Substitutions in a nanobody against an HxlR-type helix-turn-helix protein

The target is an HTH hxlR-type domain-containing protein from the Bacteroidota/Chlorobiota group.

Target sequence: MENNLNPAHCPAMDTIALIGGRWKVVILHVLSKHARRFGEISVRVPSISRKVLTEQLKELEADGLISRKQYNELPRKVEYALTEYGESLCPLLAYIAAWTKESVHTRLN

Starting nanobody, numbered sequentially along the chain: QLQLVESGGGLVQAGGSMRLSCAASRNIVWYWVGWHRQAPGKQRELVAKIAVVRIKYADSVKGRFTISRDNTKNTVYLQMNSLKVEDTAVYYCAATDLIFGDEYWGQGTQVTVSS

Predicted structure:
Amino acid sequence: MENNLNPAHCPAMDTIALIGGRWKVVILHVLSKHARRFGEISVRVPSISRKVLTEQLKELEADGLISRKQYNELPRKVEYALTEYGESLCPLLAYIAAWTKESVHTRLN
Amino acid sequence: QLQLVESGGGLVQAGGSMRLSCAASRNIVWYWVGWHRQAPGKQRELVAKIAVVRIKYADSVKGRFTISRDNTKNTVYLQMNSLKVEDTAVYYCAATDLIFGDEYWGQGTQVTVSS
């Protein structure tokens, strides 16, 4: 049961915390196309360092938005993919992106 | 990558109706998807497009054309009513990625409106 005396406890704030920062939405978008290895994500997210990408992927995994799958044998193959929970977030993120582009365009023109 | 296949074009008499379909090879939630047309000797022009929350129409088709989508089939439809001879063109499905701006185009389908 939530503490009714905590005015900062807002479900929308919890969602913002899951996707906050400059990288997570783009990473989720990249993974919505199909599962990808670290290097495949890295080349598709401009200007992200390997250290930062590692940190972002760990946070997304810890929050349950992506999963990390290690395949056996051969060279080690590790892929990242959206979980079902992560997939359910994509329509919301697309909504935000579409709204933002339209609002900025309308106000500036 | 994203592939778009148009269908539904053909010959129709003026005043008639026709529905175009654009089937996408994957989920279209992250895209503006819409229709452009090119008549002989003219530049390609936007007809209609749809994203999660927005629909946009060219002035020349407002009230006559309706764009819609079915996300379960990854398909966008253009219902064209009260067709005029000047609607004759090749109609292209196009999609623009909301994040990176990449564009994808179909091969086009001919619509011919006879008087």

All structures and binding effects here are model predictions, so experiments might show something different.

The first mutant, W32Y in the binder's CDR1, is predicted to bind better than the starting nanobody. The tryptophan has no lasting contact with the target, whereas the tyrosine lies against target E102 and hydrogen bonds to it. A phenolic hydroxyl is a good donor for a carboxylate, which probably explains the gain. Nearby, binder V53 picks up target W99 and binder R54 gains a backbone hydrogen bond with E102, while binder V52 leaves target A94. This mutant becomes the working design.

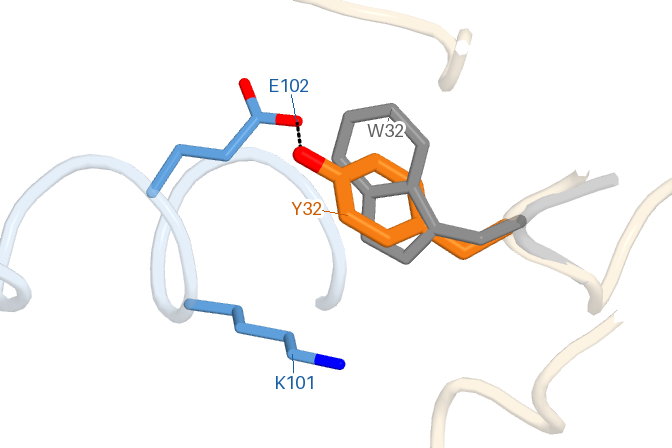
W32Y beside target K101 and E102, with the old side chain in gray, the new one in orange and target residues in blue. Dashes in these pictures mark polar contacts in a single prediction; some don't hold up in repeat predictions, and the text doesn't count them.

With L98I+I99L in CDR3, predicted affinity is lower than for the working design. Binder L98 normally rests on target A94 and A98, and binder I99 on target H29, but the mutant cannot be placed reliably on the target. Both substitutions preserve size and hydrophobicity and only move a branch point, so shape seems to matter in this loop. Neither is kept.

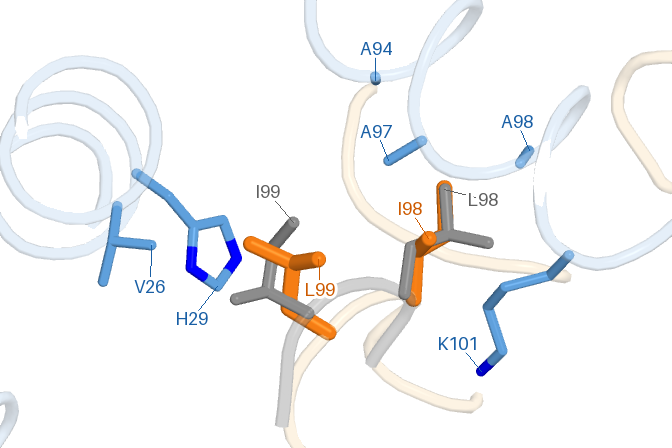
L98I+I99L with target V26, H29, A94, A97, A98 and K101.

I99L alone is also predicted to bind more weakly. The binding mode is again uncertain, leaving no new contacts to compare with the isoleucine's contact on target H29. Perhaps branching at the beta carbon suits the space or the loop conformation. I99L is thus enough for a predicted loss, while the effect of L98I alone remains unknown. I99 stays.

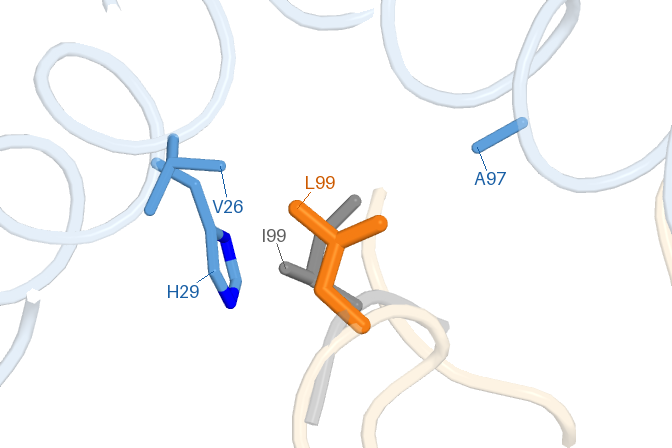
I99L near target V26, H29 and A97.

Y32P, in CDR1, is predicted to destabilize the complex greatly. Proline has neither the ring surface nor the hydroxyl that tyrosine offers target E102, and no dependable arrangement of the complex emerges. Since tryptophan was tolerated here without a steady contact, the damage probably extends to the backbone, where proline restricts rotation and removes an amide hydrogen. The working design keeps Y32.

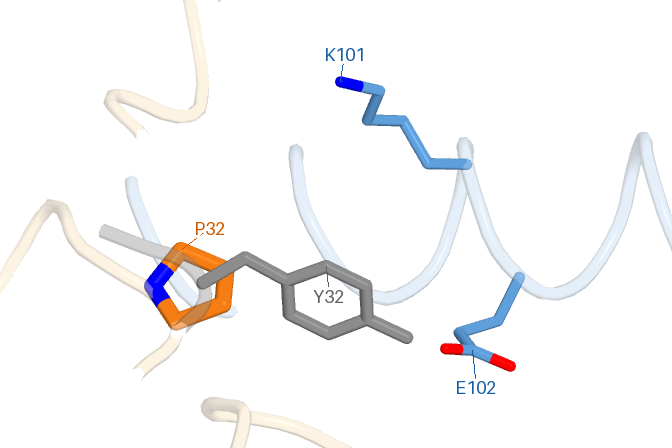
Y32P next to target K101 and E102.

R54I, in CDR2, gives a large predicted gain. The arginine lies against target E102 and makes a backbone hydrogen bond with it. The isoleucine instead settles onto target Y95, A98 and W99, a helical patch where aromatic side chains flank a small alanine. Covering this nonpolar surface is the likely benefit. Target E102 also finds new partners, forming a salt bridge with binder K49 and touching binder K56. Binder V52 regains target A94, and binder V53 gives up W99. The working design is now W32Y+R54I.

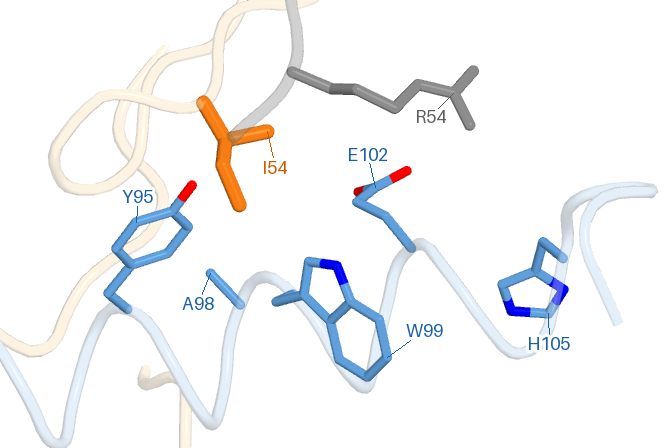
R54I among target Y95, A98, W99, E102 and H105.

The CDR3 mutant I99N is predicted to bind far worse. Asparagine still touches target H29, as isoleucine does, and adds a hydrogen bond to it, while binder D102 gains a salt bridge with target R44. These contacts do not explain the loss. One possibility is that stripping water from an amide in a partly nonpolar site costs more than the new bond repays. The substitution is dropped.

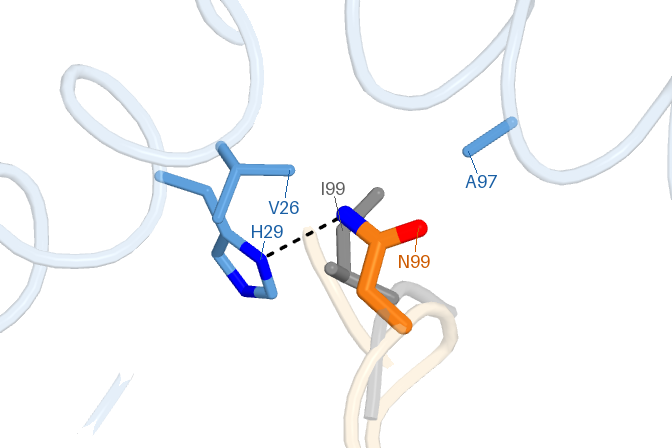
I99N with target V26, H29 and A97.

I28T, in CDR1, leaves predicted affinity about unchanged. Neither side chain engages the target consistently, so making this position smaller and more polar appears to matter little to the interface. The working design retains I28.

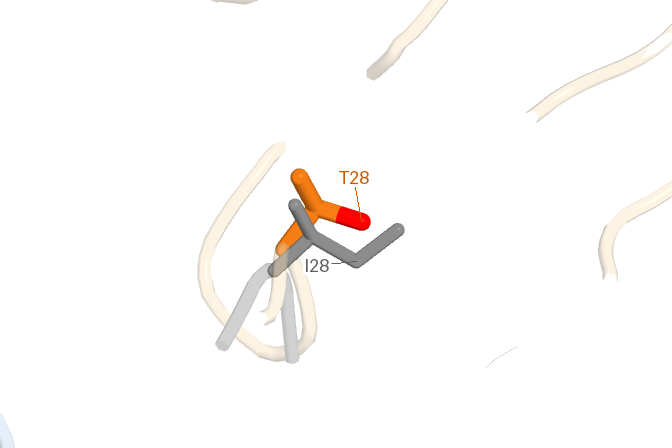
I28T, with no target residue near enough to be drawn.

For W30Y, also in CDR1, predicted affinity is far lower. The tryptophan reaches across two helical stretches of the target, touching V25, H29 and S32 on one and C90, L93 and A94 on the other, and it hydrogen bonds to S32. With tyrosine, the nanobody has no well-defined position on the target. The smaller ring presumably cannot fill the same space while placing a donor where the indole does. W30 is retained.

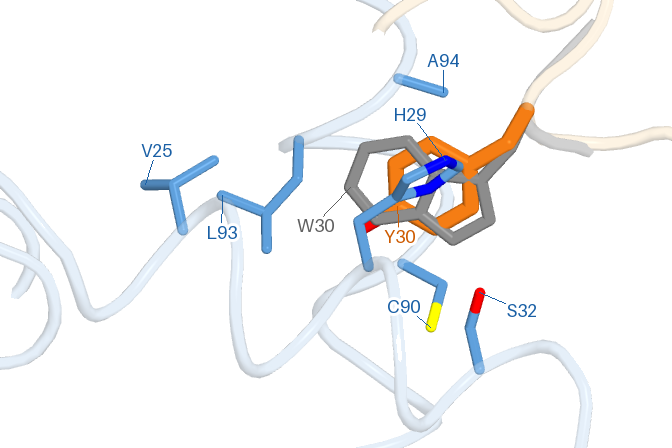
W30Y among target V25, H29, S32, C90, L93 and A94.

Y31K+Y32W, a pair of CDR1 substitutions, brings a large predicted loss. Binder Y31 hydrogen bonds to target K33, but the lysine replacing it finds no stable partner, and the salt bridge from binder D97 to K33 disappears too. Repulsion between the lysines is a plausible cause. At position 32, tryptophan touches target A98 and E102 but lacks the tyrosine's hydrogen bond to E102 and its contact with target K101. Binder L98 gains contact with target A97 and a backbone hydrogen bond with K101, evidently without making up the difference. Either substitution could contribute, and both are discarded.

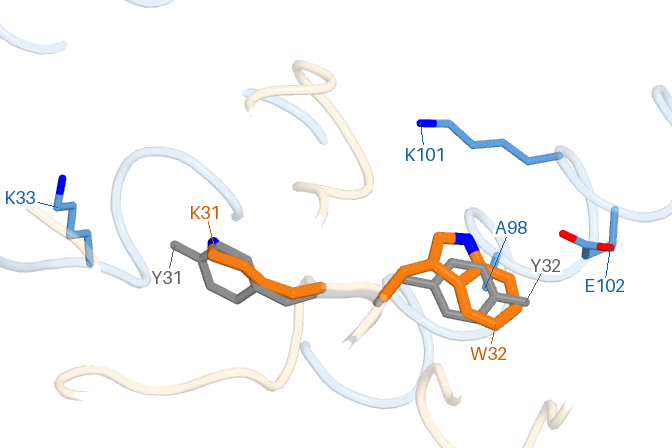
Y31K+Y32W with target K33, A98, K101 and E102.

I54W+F100I, spanning CDR2 and CDR3, is predicted to bind more weakly. Tryptophan at 54 keeps target Y95, A98 and W99 and extends to E102, which loses its salt bridge with binder K49. Binder L98 also gains contact with target K101. In CDR3, the phenylalanine covers target V26, H29, V30 and R44, whereas isoleucine reaches only H29. Uncovering the valines may be costly, although this pair cannot separate the two effects. The working design is unchanged.

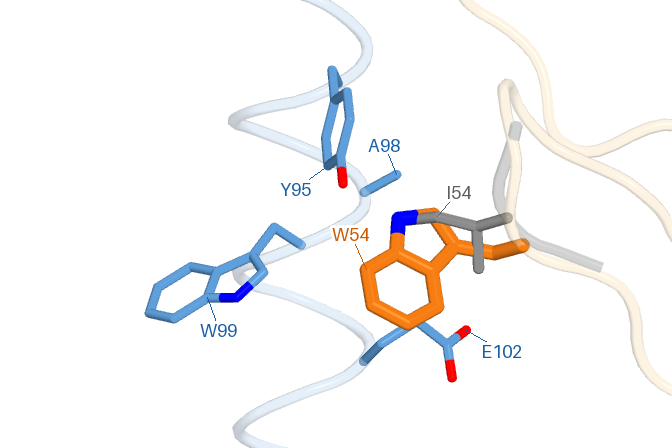
I54W beside target Y95, A98, W99 and E102.

I54L is predicted to bind about as well as the working design. Leucine occupies the same target patch of Y95, A98 and W99. The exchange of isomers that is unfavorable at binder position 99 is neutral here, suggesting that this patch is less particular about shape. With no clear gain, I54 stays.

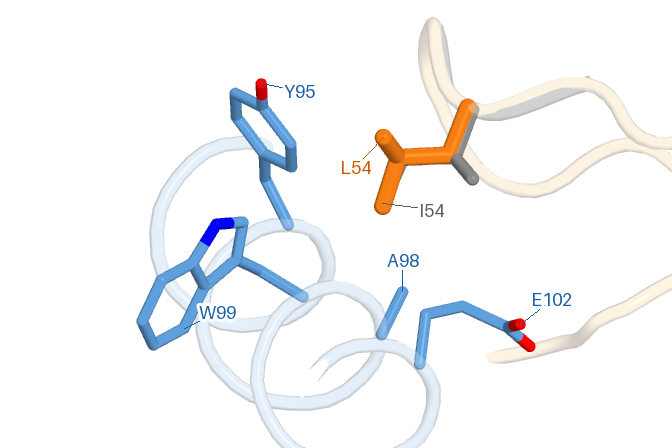
I54L with target Y95, A98, W99 and E102.

I54Y likewise makes little difference to predicted affinity. Tyrosine covers the same patch and also touches target E102, while binder K49 and K56 lose their contacts with that glutamate and binder L98 gains target K101. These changes may offset one another, or the K49 salt bridge may be worth little. The tolerance of an aromatic ring here also hints that F100I was the costly half of the earlier pair, though tryptophan is larger than tyrosine. Isoleucine is again kept.

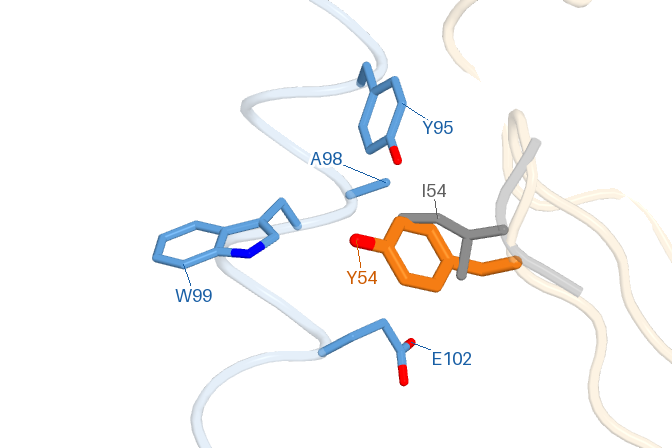
I54Y near target Y95, A98, W99 and E102.

D97E, in CDR3, is predicted to destabilize the complex. The aspartate hydrogen bonds to target H29 and forms a salt bridge with target K33. Glutamate keeps the hydrogen bond and leans on H29 but loses the salt bridge, and binder V29 slips off target C90. Because the charge is the same, the extra methylene probably puts the carboxylate where it cannot serve both partners. D97 remains.

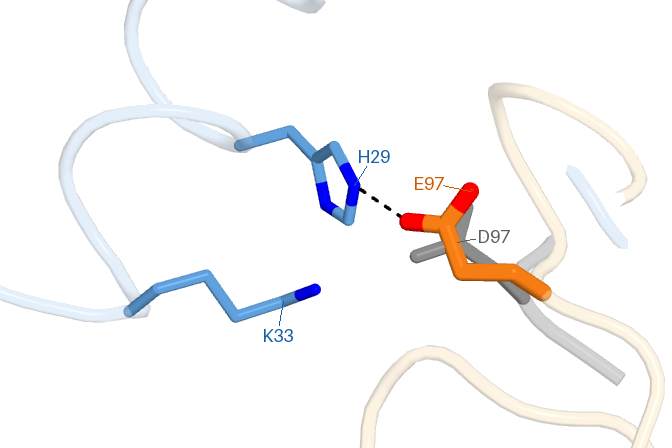
D97E with target H29 and K33.

V53T+G101D, in CDR2 and CDR3 respectively, is predicted to bind more tightly. The valine rests on target Y95, which the threonine only grazes. The glycine has no persistent contact, whereas the new binder D101 forms a salt bridge with target K101, and binder L98 now lies against that lysine as well. The charge pair is an attractive explanation, but neither substitution is tested alone, so the gain belongs to the two together. Both join W32Y and R54I in the working design.

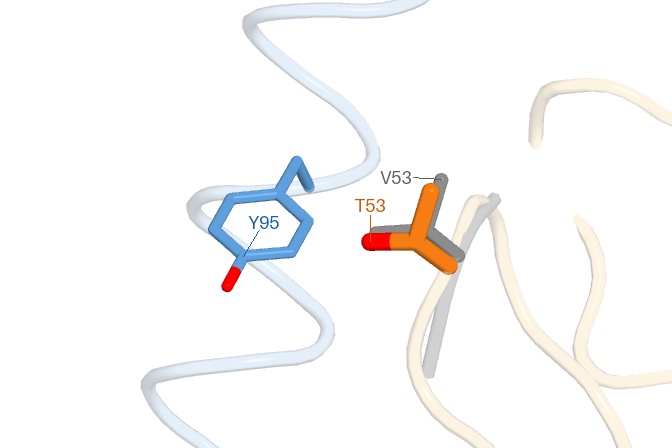
V53T beside target Y95.

With V29L+Y31P in CDR1, predicted affinity is much lower. In the working design, binder V29 sits on target C90 and P91, and binder Y31 hydrogen bonds to target K33. The mutant's placement is too uncertain for its contacts to be read. Leucine may crowd its site, and proline removes the hydroxyl and may distort the loop. Either could disturb binder W30, which lies between them. Neither is carried forward.

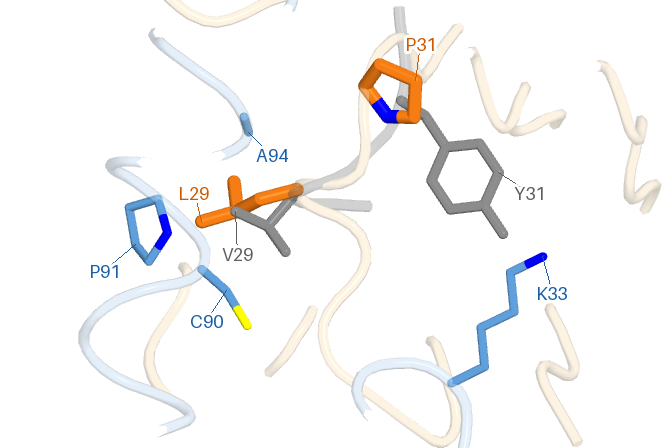
V29L+Y31P with target K33, C90, P91 and A94.

D97S+I99T, in CDR3, is predicted to bind far more weakly. Serine gives up the aspartate's bonds to target H29 and K33 and makes a backbone hydrogen bond with target K101, which in turn loses its contacts with binder L98 and D101. Threonine stays on H29 and adds a hydrogen bond, much as asparagine did. The separate costs are unknown, but the result agrees with the earlier predicted losses from moving the charge at 97 and making 99 polar. Both are dropped.

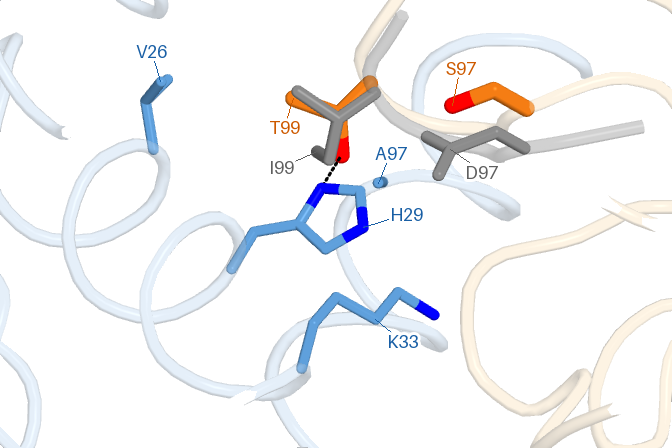
D97S+I99T among target V26, H29, K33 and A97.

The best design overall is W32Y+V53T+R54I+G101D, which has a confidently modelled interface and is predicted to bind far better than the starting nanobody.

Final sequence: QLQLVESGGGLVQAGGSMRLSCAASRNIVWYYVGWHRQAPGKQRELVAKIAVTIIKYADSVKGRFTISRDNTKNTVYLQMNSLKVEDTAVYYCAATDLIFDDEYWGQGTQVTVSS

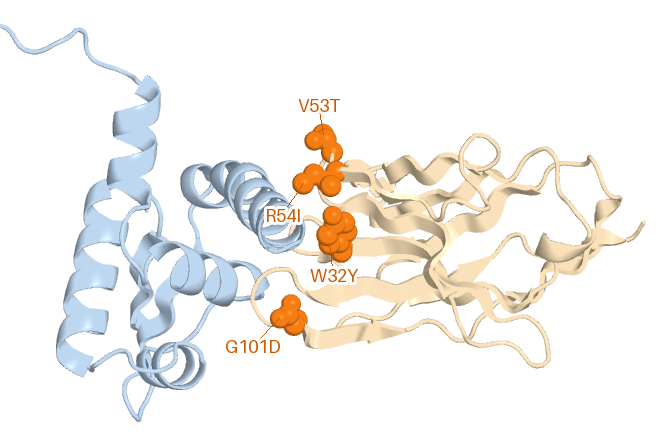
The whole final complex, with the target in pale blue, the binder in pale orange and the side chains that differ from the start as orange spheres.

Against this target, the predictions favor a binder that covers the nonpolar faces of the helices. That means tryptophan at binder position 30, between target H29 and S32 on one side and C90, L93 and A94 on the other. It also means a largely hydrophobic side chain at 54 over target Y95, A98 and W99, where isoleucine, leucine and tyrosine serve about equally. In CDR3, isoleucine is preferred at 99 against target H29. Binder V29, L98 and F100 extend the nonpolar cover, though they were changed only in pairs.

Around that core, the predictions favor well-placed polar partners: binder Y32 for target E102, and the short acid D97 for target H29 and K33. With less direct support, they also favor binder Y31 for target K33 and binder D101, introduced alongside T53, for target K101. They argue against arginine at 54, tyrosine at 30, a longer acid at 97, leucine or a polar side chain at 99, and proline at 32 and possibly 31. Even a conservative substitution, or one that adds a hydrogen bond, can lower predicted affinity where the existing side chain already fits.